The target is a RING-type domain-containing protein from sordariomyceta.

Target sequence: MSTCKICSQELIIELDPEDFNEATSSAAGGSSTSVPDDLLLTCGCHFHWQCFLDESPQIVTSLACPSCNRFVGSTSTTLEGAQQLQVLTKYHNEGGIQVDLDVLPLIKEEAYLVANPAARPARAFMTMCSEGDVGGIIELLKAIEEDEDDDEGSMSSAELLRYQDPLDGMKTGLHIAIEKSREEAVWLLLWLASSVPTAAFPAEVSQASQAMGQGRDTARGPDIRGLRDEQERTARDIAATMGNTWAGFLATGLLEV

Starting nanobody, numbered sequentially rather than by an antibody scheme: EVQLVESGGRLVRTGGSLRLSCAASGLTDKYFVMSWFRQAPGKEREVVADIRWLSGIAWHADFVKGRFTISRDNAKNTVYLQMNSLKPEDTAVYYCARKEGWDSPRADHWGQGTQVTVSS

The structures and the effect of each substitution are inferred from computer prediction, not measured.

The first trial makes Ala107Lys in the binder's CDR3, and predicted affinity decreases. A methyl group gives way to a long cationic side chain, but neither version can be placed reliably on the target, so no contact explains the drop. The starting design remains the reference, the best design so far on which each trial builds.

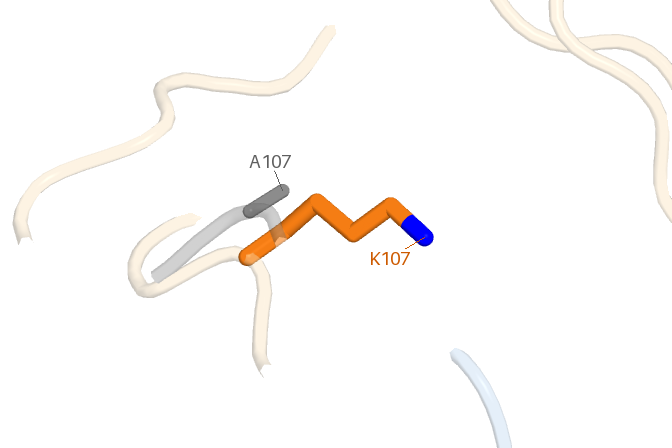
Ala107Lys, with the old binder laid onto the new pose, the old side chain gray and the new one orange; target residues are blue in close-ups, but none is near enough to draw here. Here and below, any dashes link polar atoms that lie close in one sampled model; the text goes by what most predictions agree on, which may be fewer bonds.

Trial 2 moves to CDR1 with Tyr31Glu, and computed binding goes down. This trades an aromatic ring for a carboxylate. The binder's position is uncertain before and after, so we cannot tell whether the lost ring or the added charge matters.

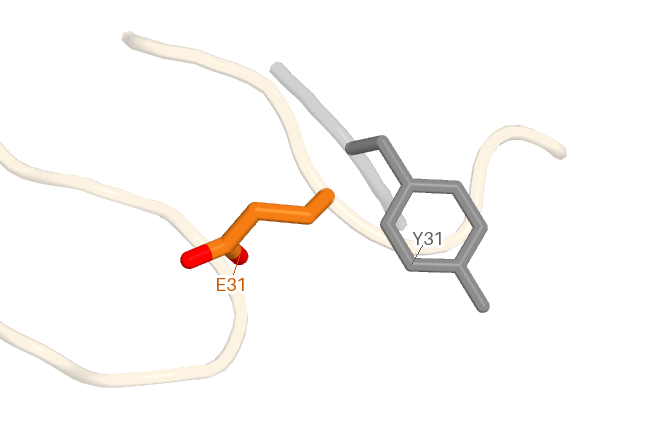
Tyr31Glu, with the old binder superimposed on the new pose and no target residue near enough to show.

With Tyr31Trp in trial 3, predicted affinity also decreases. Tryptophan keeps the position aromatic while enlarging it, yet no dependable binding mode emerges. Aromatic character alone does not seem enough to replace this tyrosine.

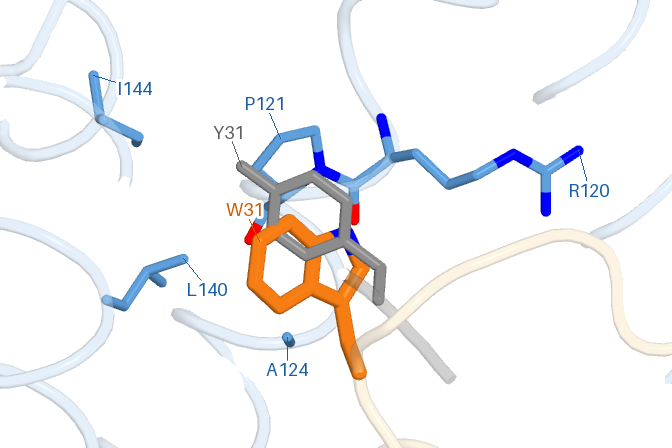
Tyr31Trp among target residues Arg120, Pro121, Ala124, Leu140 and Ile144.

Trial 4, Tyr31Met, sends computed binding down. The flexible, hydrophobic methionine leaves the docking unresolved too. Tyrosine is preferred to all three alternatives and stays, though these models cannot say why.

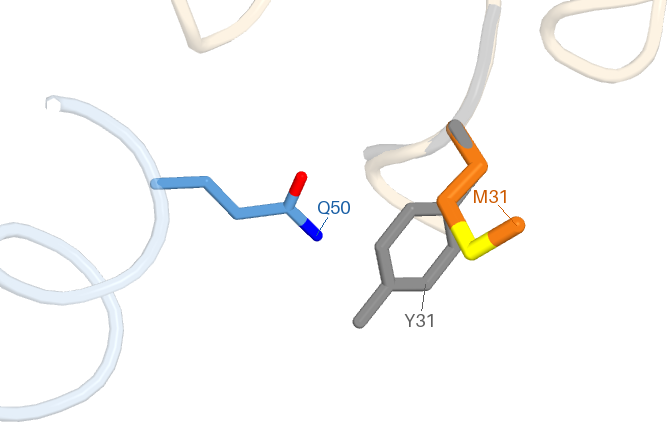
Tyr31Met near target Gln50, with the old binder laid onto the new pose.

In trial 5, Pro105Tyr in CDR3 decreases predicted affinity. Proline restricts the backbone, so replacing it might loosen the loop, but that is conjecture without a trustworthy complex for either version.

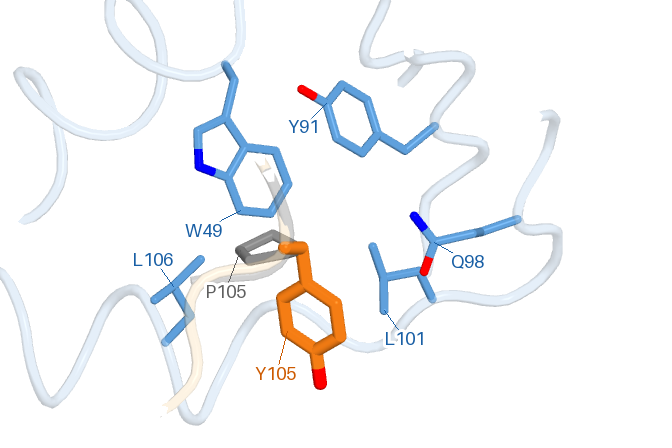
Pro105Tyr with target residues Trp49, Tyr91, Gln98, Leu101 and Leu106.

Trial 6 puts Leu54Arg into CDR2, and computed binding goes down. A compact hydrophobic side chain becomes long and charged, and the binder's placement is still too doubtful to interpret. The reference is still the starting design.

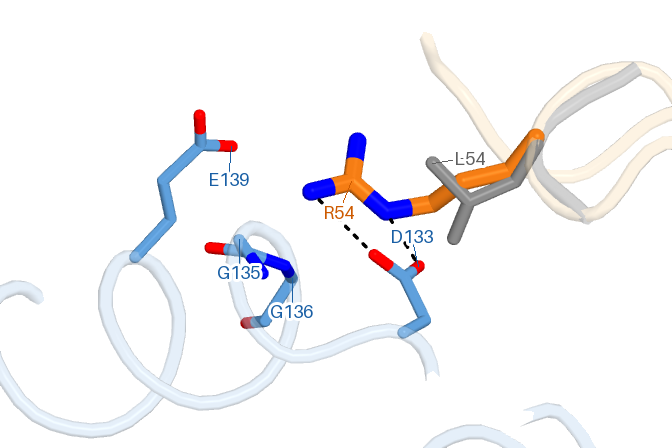
Leu54Arg near target Asp133, Gly135, Gly136 and Glu139, with the old binder superimposed on the new pose.

Trial 7 makes Asp103Ala in CDR3, and predicted affinity increases. The binder now adopts a definite position, in which Ala103 only grazes target Leu106. So light a contact is unlikely to account for the gain. More plausibly, the aspartate is a liability, since a carboxylate is costly to strip of water beside a hydrophobic residue, especially on an acidic target. This design becomes the reference.

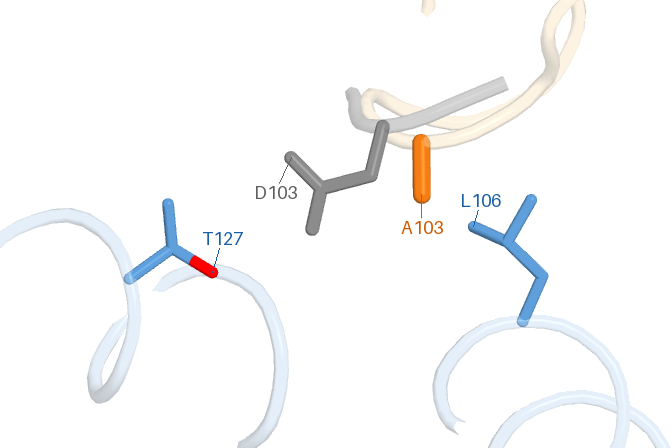
Asp103Ala with target residues Leu106 and Thr127.

With Gly101His, also in CDR3, computed binding goes up in trial 8. The glycine merely brushes target Arg120, whereas the histidine hydrogen-bonds to target Glu110 and rests against both that residue and Leu113. An imidazole suits such a mixed patch, offering polar nitrogens to the carboxylate and a flat face to the leucine.

The rest of the loop adjusts as well. Binder Ala103 now lies against target Glu109, and binder Arg106 gains packing with target Ile13 and a salt bridge to Asp37, while binder Pro105 loses its packing with target Leu106. The benefit may therefore be spread along the loop. His101 is carried forward.

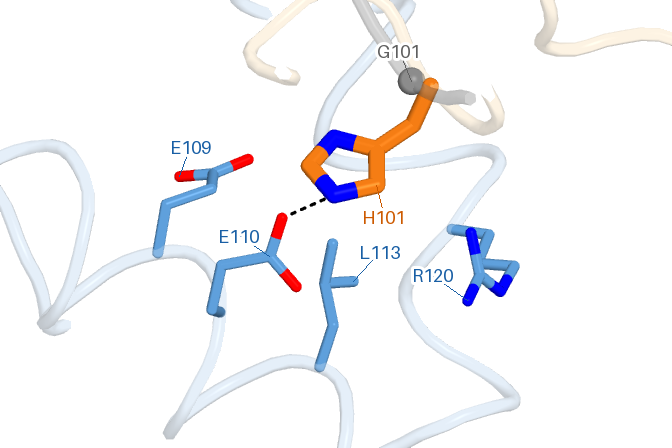
Gly101His with target residues Glu109, Glu110, Leu113 and Arg120.

Trial 9 makes Arg52Tyr in CDR2, and predicted affinity decreases sharply. In the reference, Arg52 forms a salt bridge with target Glu131. A neutral tyrosine cannot reproduce that pairing, and the whole binder loses its defined position, which suggests that the bridge is an anchor.

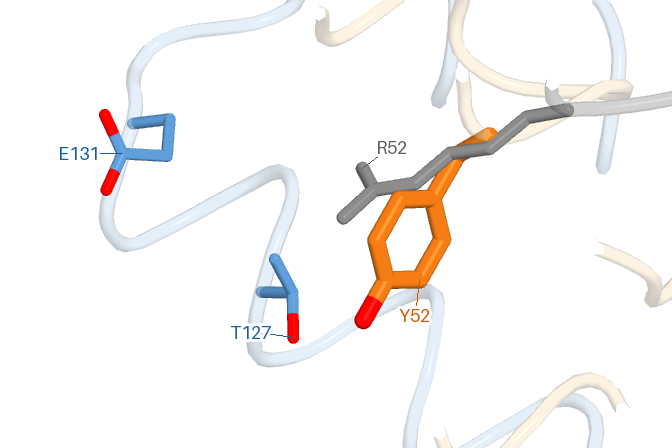
Arg52Tyr with target residues Thr127 and Glu131.

His101Ser, in trial 10, brings computed binding down. Serine can form hydrogen bonds but appears too short to take over the histidine's contacts with target Glu110 and Leu113; like glycine, it only skims target Arg120. Binder Pro105 regains its packing with target Leu106, but binder Glu100 loses its salt bridge to Arg120, and binder Ala103 and Arg106 no longer sit snugly against target Glu109 and Ile13, respectively. His101 stays.

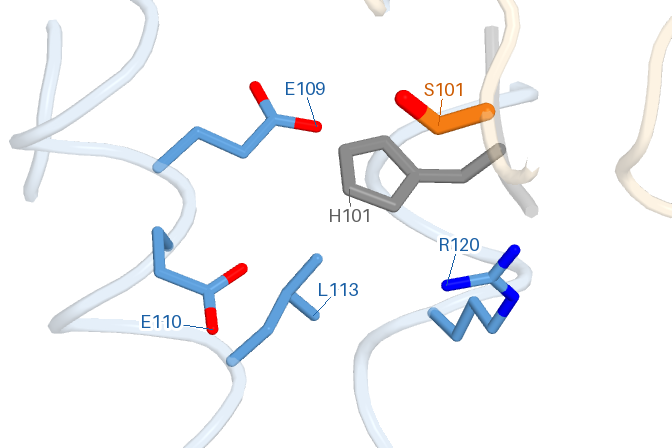
His101Ser alongside target Glu109, Glu110, Leu113 and Arg120.

Trial 11 introduces Ser55Thr in CDR2, and predicted affinity increases. Both side chains make only glancing contact with target Met128, Asp133 and Gly136. Elsewhere some packing is actually lost: binder Leu54 with target Glu139, binder Ile57 with target Asp133, and binder Pro105 with target Tyr91. The branched threonine might steady the loop, but the contacts do not explain the gain. Thr55 joins the reference.

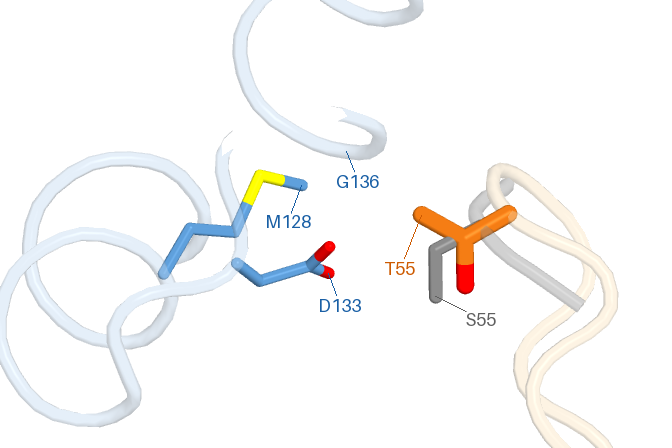
Ser55Thr with target residues Met128, Asp133 and Gly136.

When trial 12 makes Arg106Asn in CDR3, computed binding goes down steeply. The reference arginine lies against target Asp37, Trp49 and Glu94, forms salt bridges with both acids, and hydrogen-bonds to target Tyr91. Its length and flat, positive guanidinium group suit a site that is both acidic and aromatic. Asparagine has neither the reach nor the charge, which is probably why the complex is no longer predicted reliably.

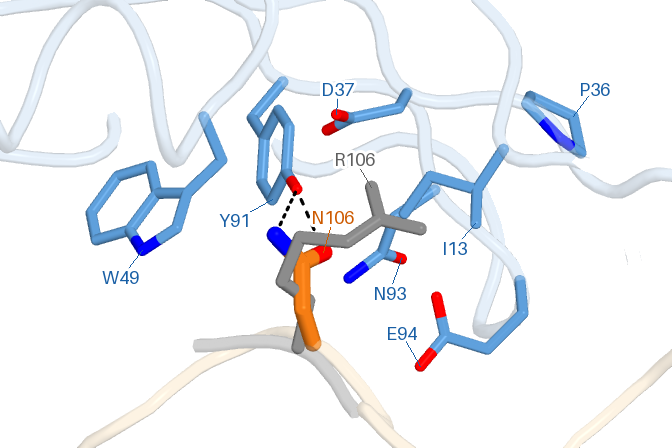
Arg106Asn among target residues including Ile13, Asp37, Trp49, Tyr91 and Glu94.

Trial 13, Arg52Pro, produces a large decrease in predicted affinity. The salt bridge to target Glu131 is removed, and the docking becomes uncertain. Proline may also distort the CDR2 backbone, but the lost charge pair is the explanation it shares with tyrosine.

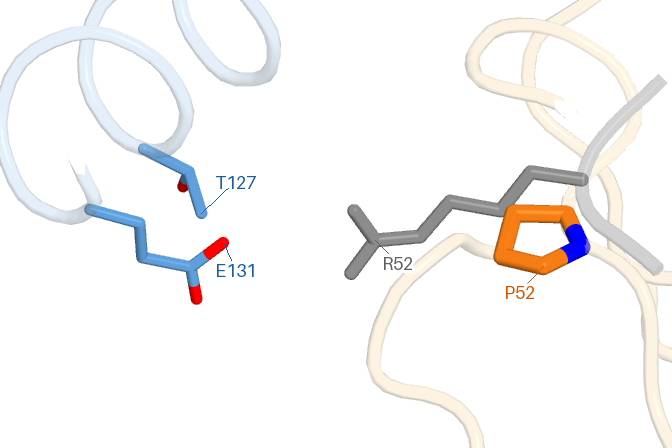
Arg52Pro beside target Thr127 and Glu131.

With Trp102Pro in CDR3, computed binding goes far down in trial 14. The tryptophan spreads its indole over target Ala124, Thr127 and Met128, a largely nonpolar face of a helix. Proline cannot cover that surface and also constrains the loop. Either effect could explain why the binder no longer finds a settled position.

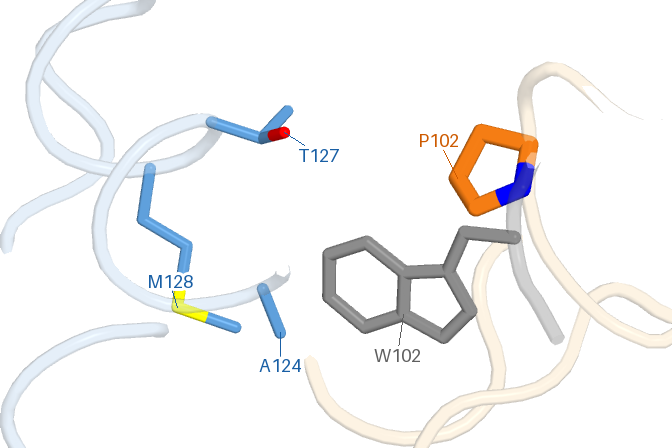
Trp102Pro with target residues Ala124, Thr127 and Met128.

Trial 15 makes Glu100Asp in CDR3, and predicted affinity increases. Both acids form a salt bridge and a backbone hydrogen bond with target Arg120, and the shorter aspartate gives up the glutamate's packing against it. Holding the same charge pair with a less flexible side chain may cost less entropy, though no new contact accounts for the gain. Asp100 is kept in the reference.

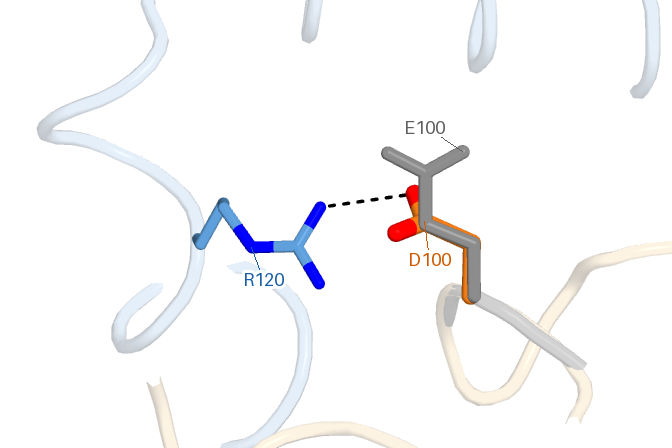
Glu100Asp with target Arg120.

In trial 16, Arg52Glu drives computed binding down heavily. The substitution would set a negative charge opposite target Glu131, the arginine's partner, and the binder can no longer be placed with confidence. Repulsion may contribute, but tyrosine and proline also cause large drops, so losing the arginine is the likely common cause.

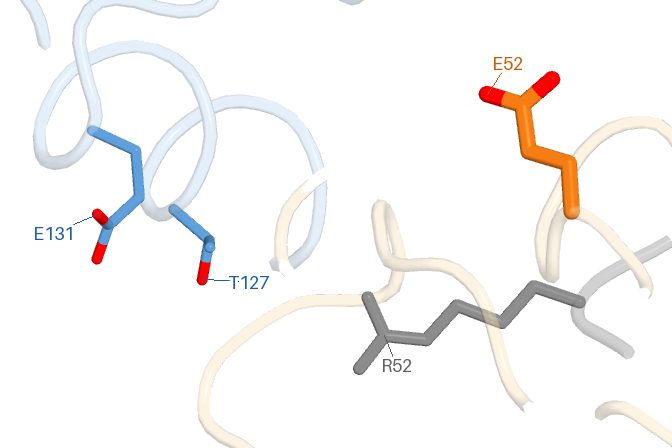
Arg52Glu alongside target Thr127 and Glu131.

The best design overall comes from trial 15 and carries Ser55Thr, Glu100Asp, Gly101His and Asp103Ala. Its predicted affinity is far above that of the start, and its interface is modelled with confidence.

Final sequence: EVQLVESGGRLVRTGGSLRLSCAASGLTDKYFVMSWFRQAPGKEREVVADIRWLTGIAWHADFVKGRFTISRDNAKNTVYLQMNSLKPEDTAVYYCARKDHWASPRADHWGQGTQVTVSS

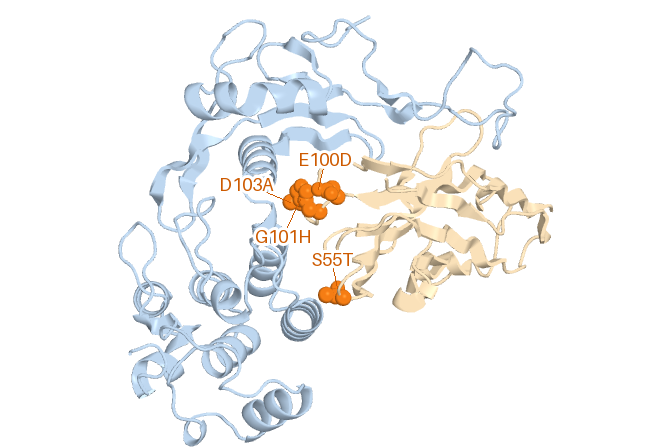
The whole final complex, with the target pale blue, the binder pale orange and the side chains that differ from the start as orange spheres.

For this target, the predictions favor a binder with arginines at positions 52 and 106 and a broad aromatic side chain at 102, since every replacement tried at these sites is very costly. Arg52 pairs with target Glu131, and Trp102 covers target Ala124, Thr127 and Met128. Arg106 lies against target Ile13, Trp49 and Glu94 in the final model, without its earlier salt bridges, so its reach may matter as much as its charge. The predictions also favor histidine at 101 for target Glu110 and Leu113, a short acid at 100 for target Arg120, a small neutral residue at 103 and, for unclear reasons, threonine at 55.

Around this core, they favor keeping binder Tyr31 against target Arg120, Pro121 and Leu140, binder Leu54 against Leu140, binder Pro105 against target Trp49 and Leu106, and binder Ala107, whose backbone hydrogen-bonds to target Glu94. Binder Asp29 also pairs with Arg120, and framework residues Phe37, Gln39, Glu44, Arg45 and Trp110 extend the interface, though no trial tests them. The predictions argue against aspartate at 103, a very small side chain at 101, and positive charge added indiscriminately: although the target is acidic, both Leu54Arg and Ala107Lys lower the computed binding of the starting design.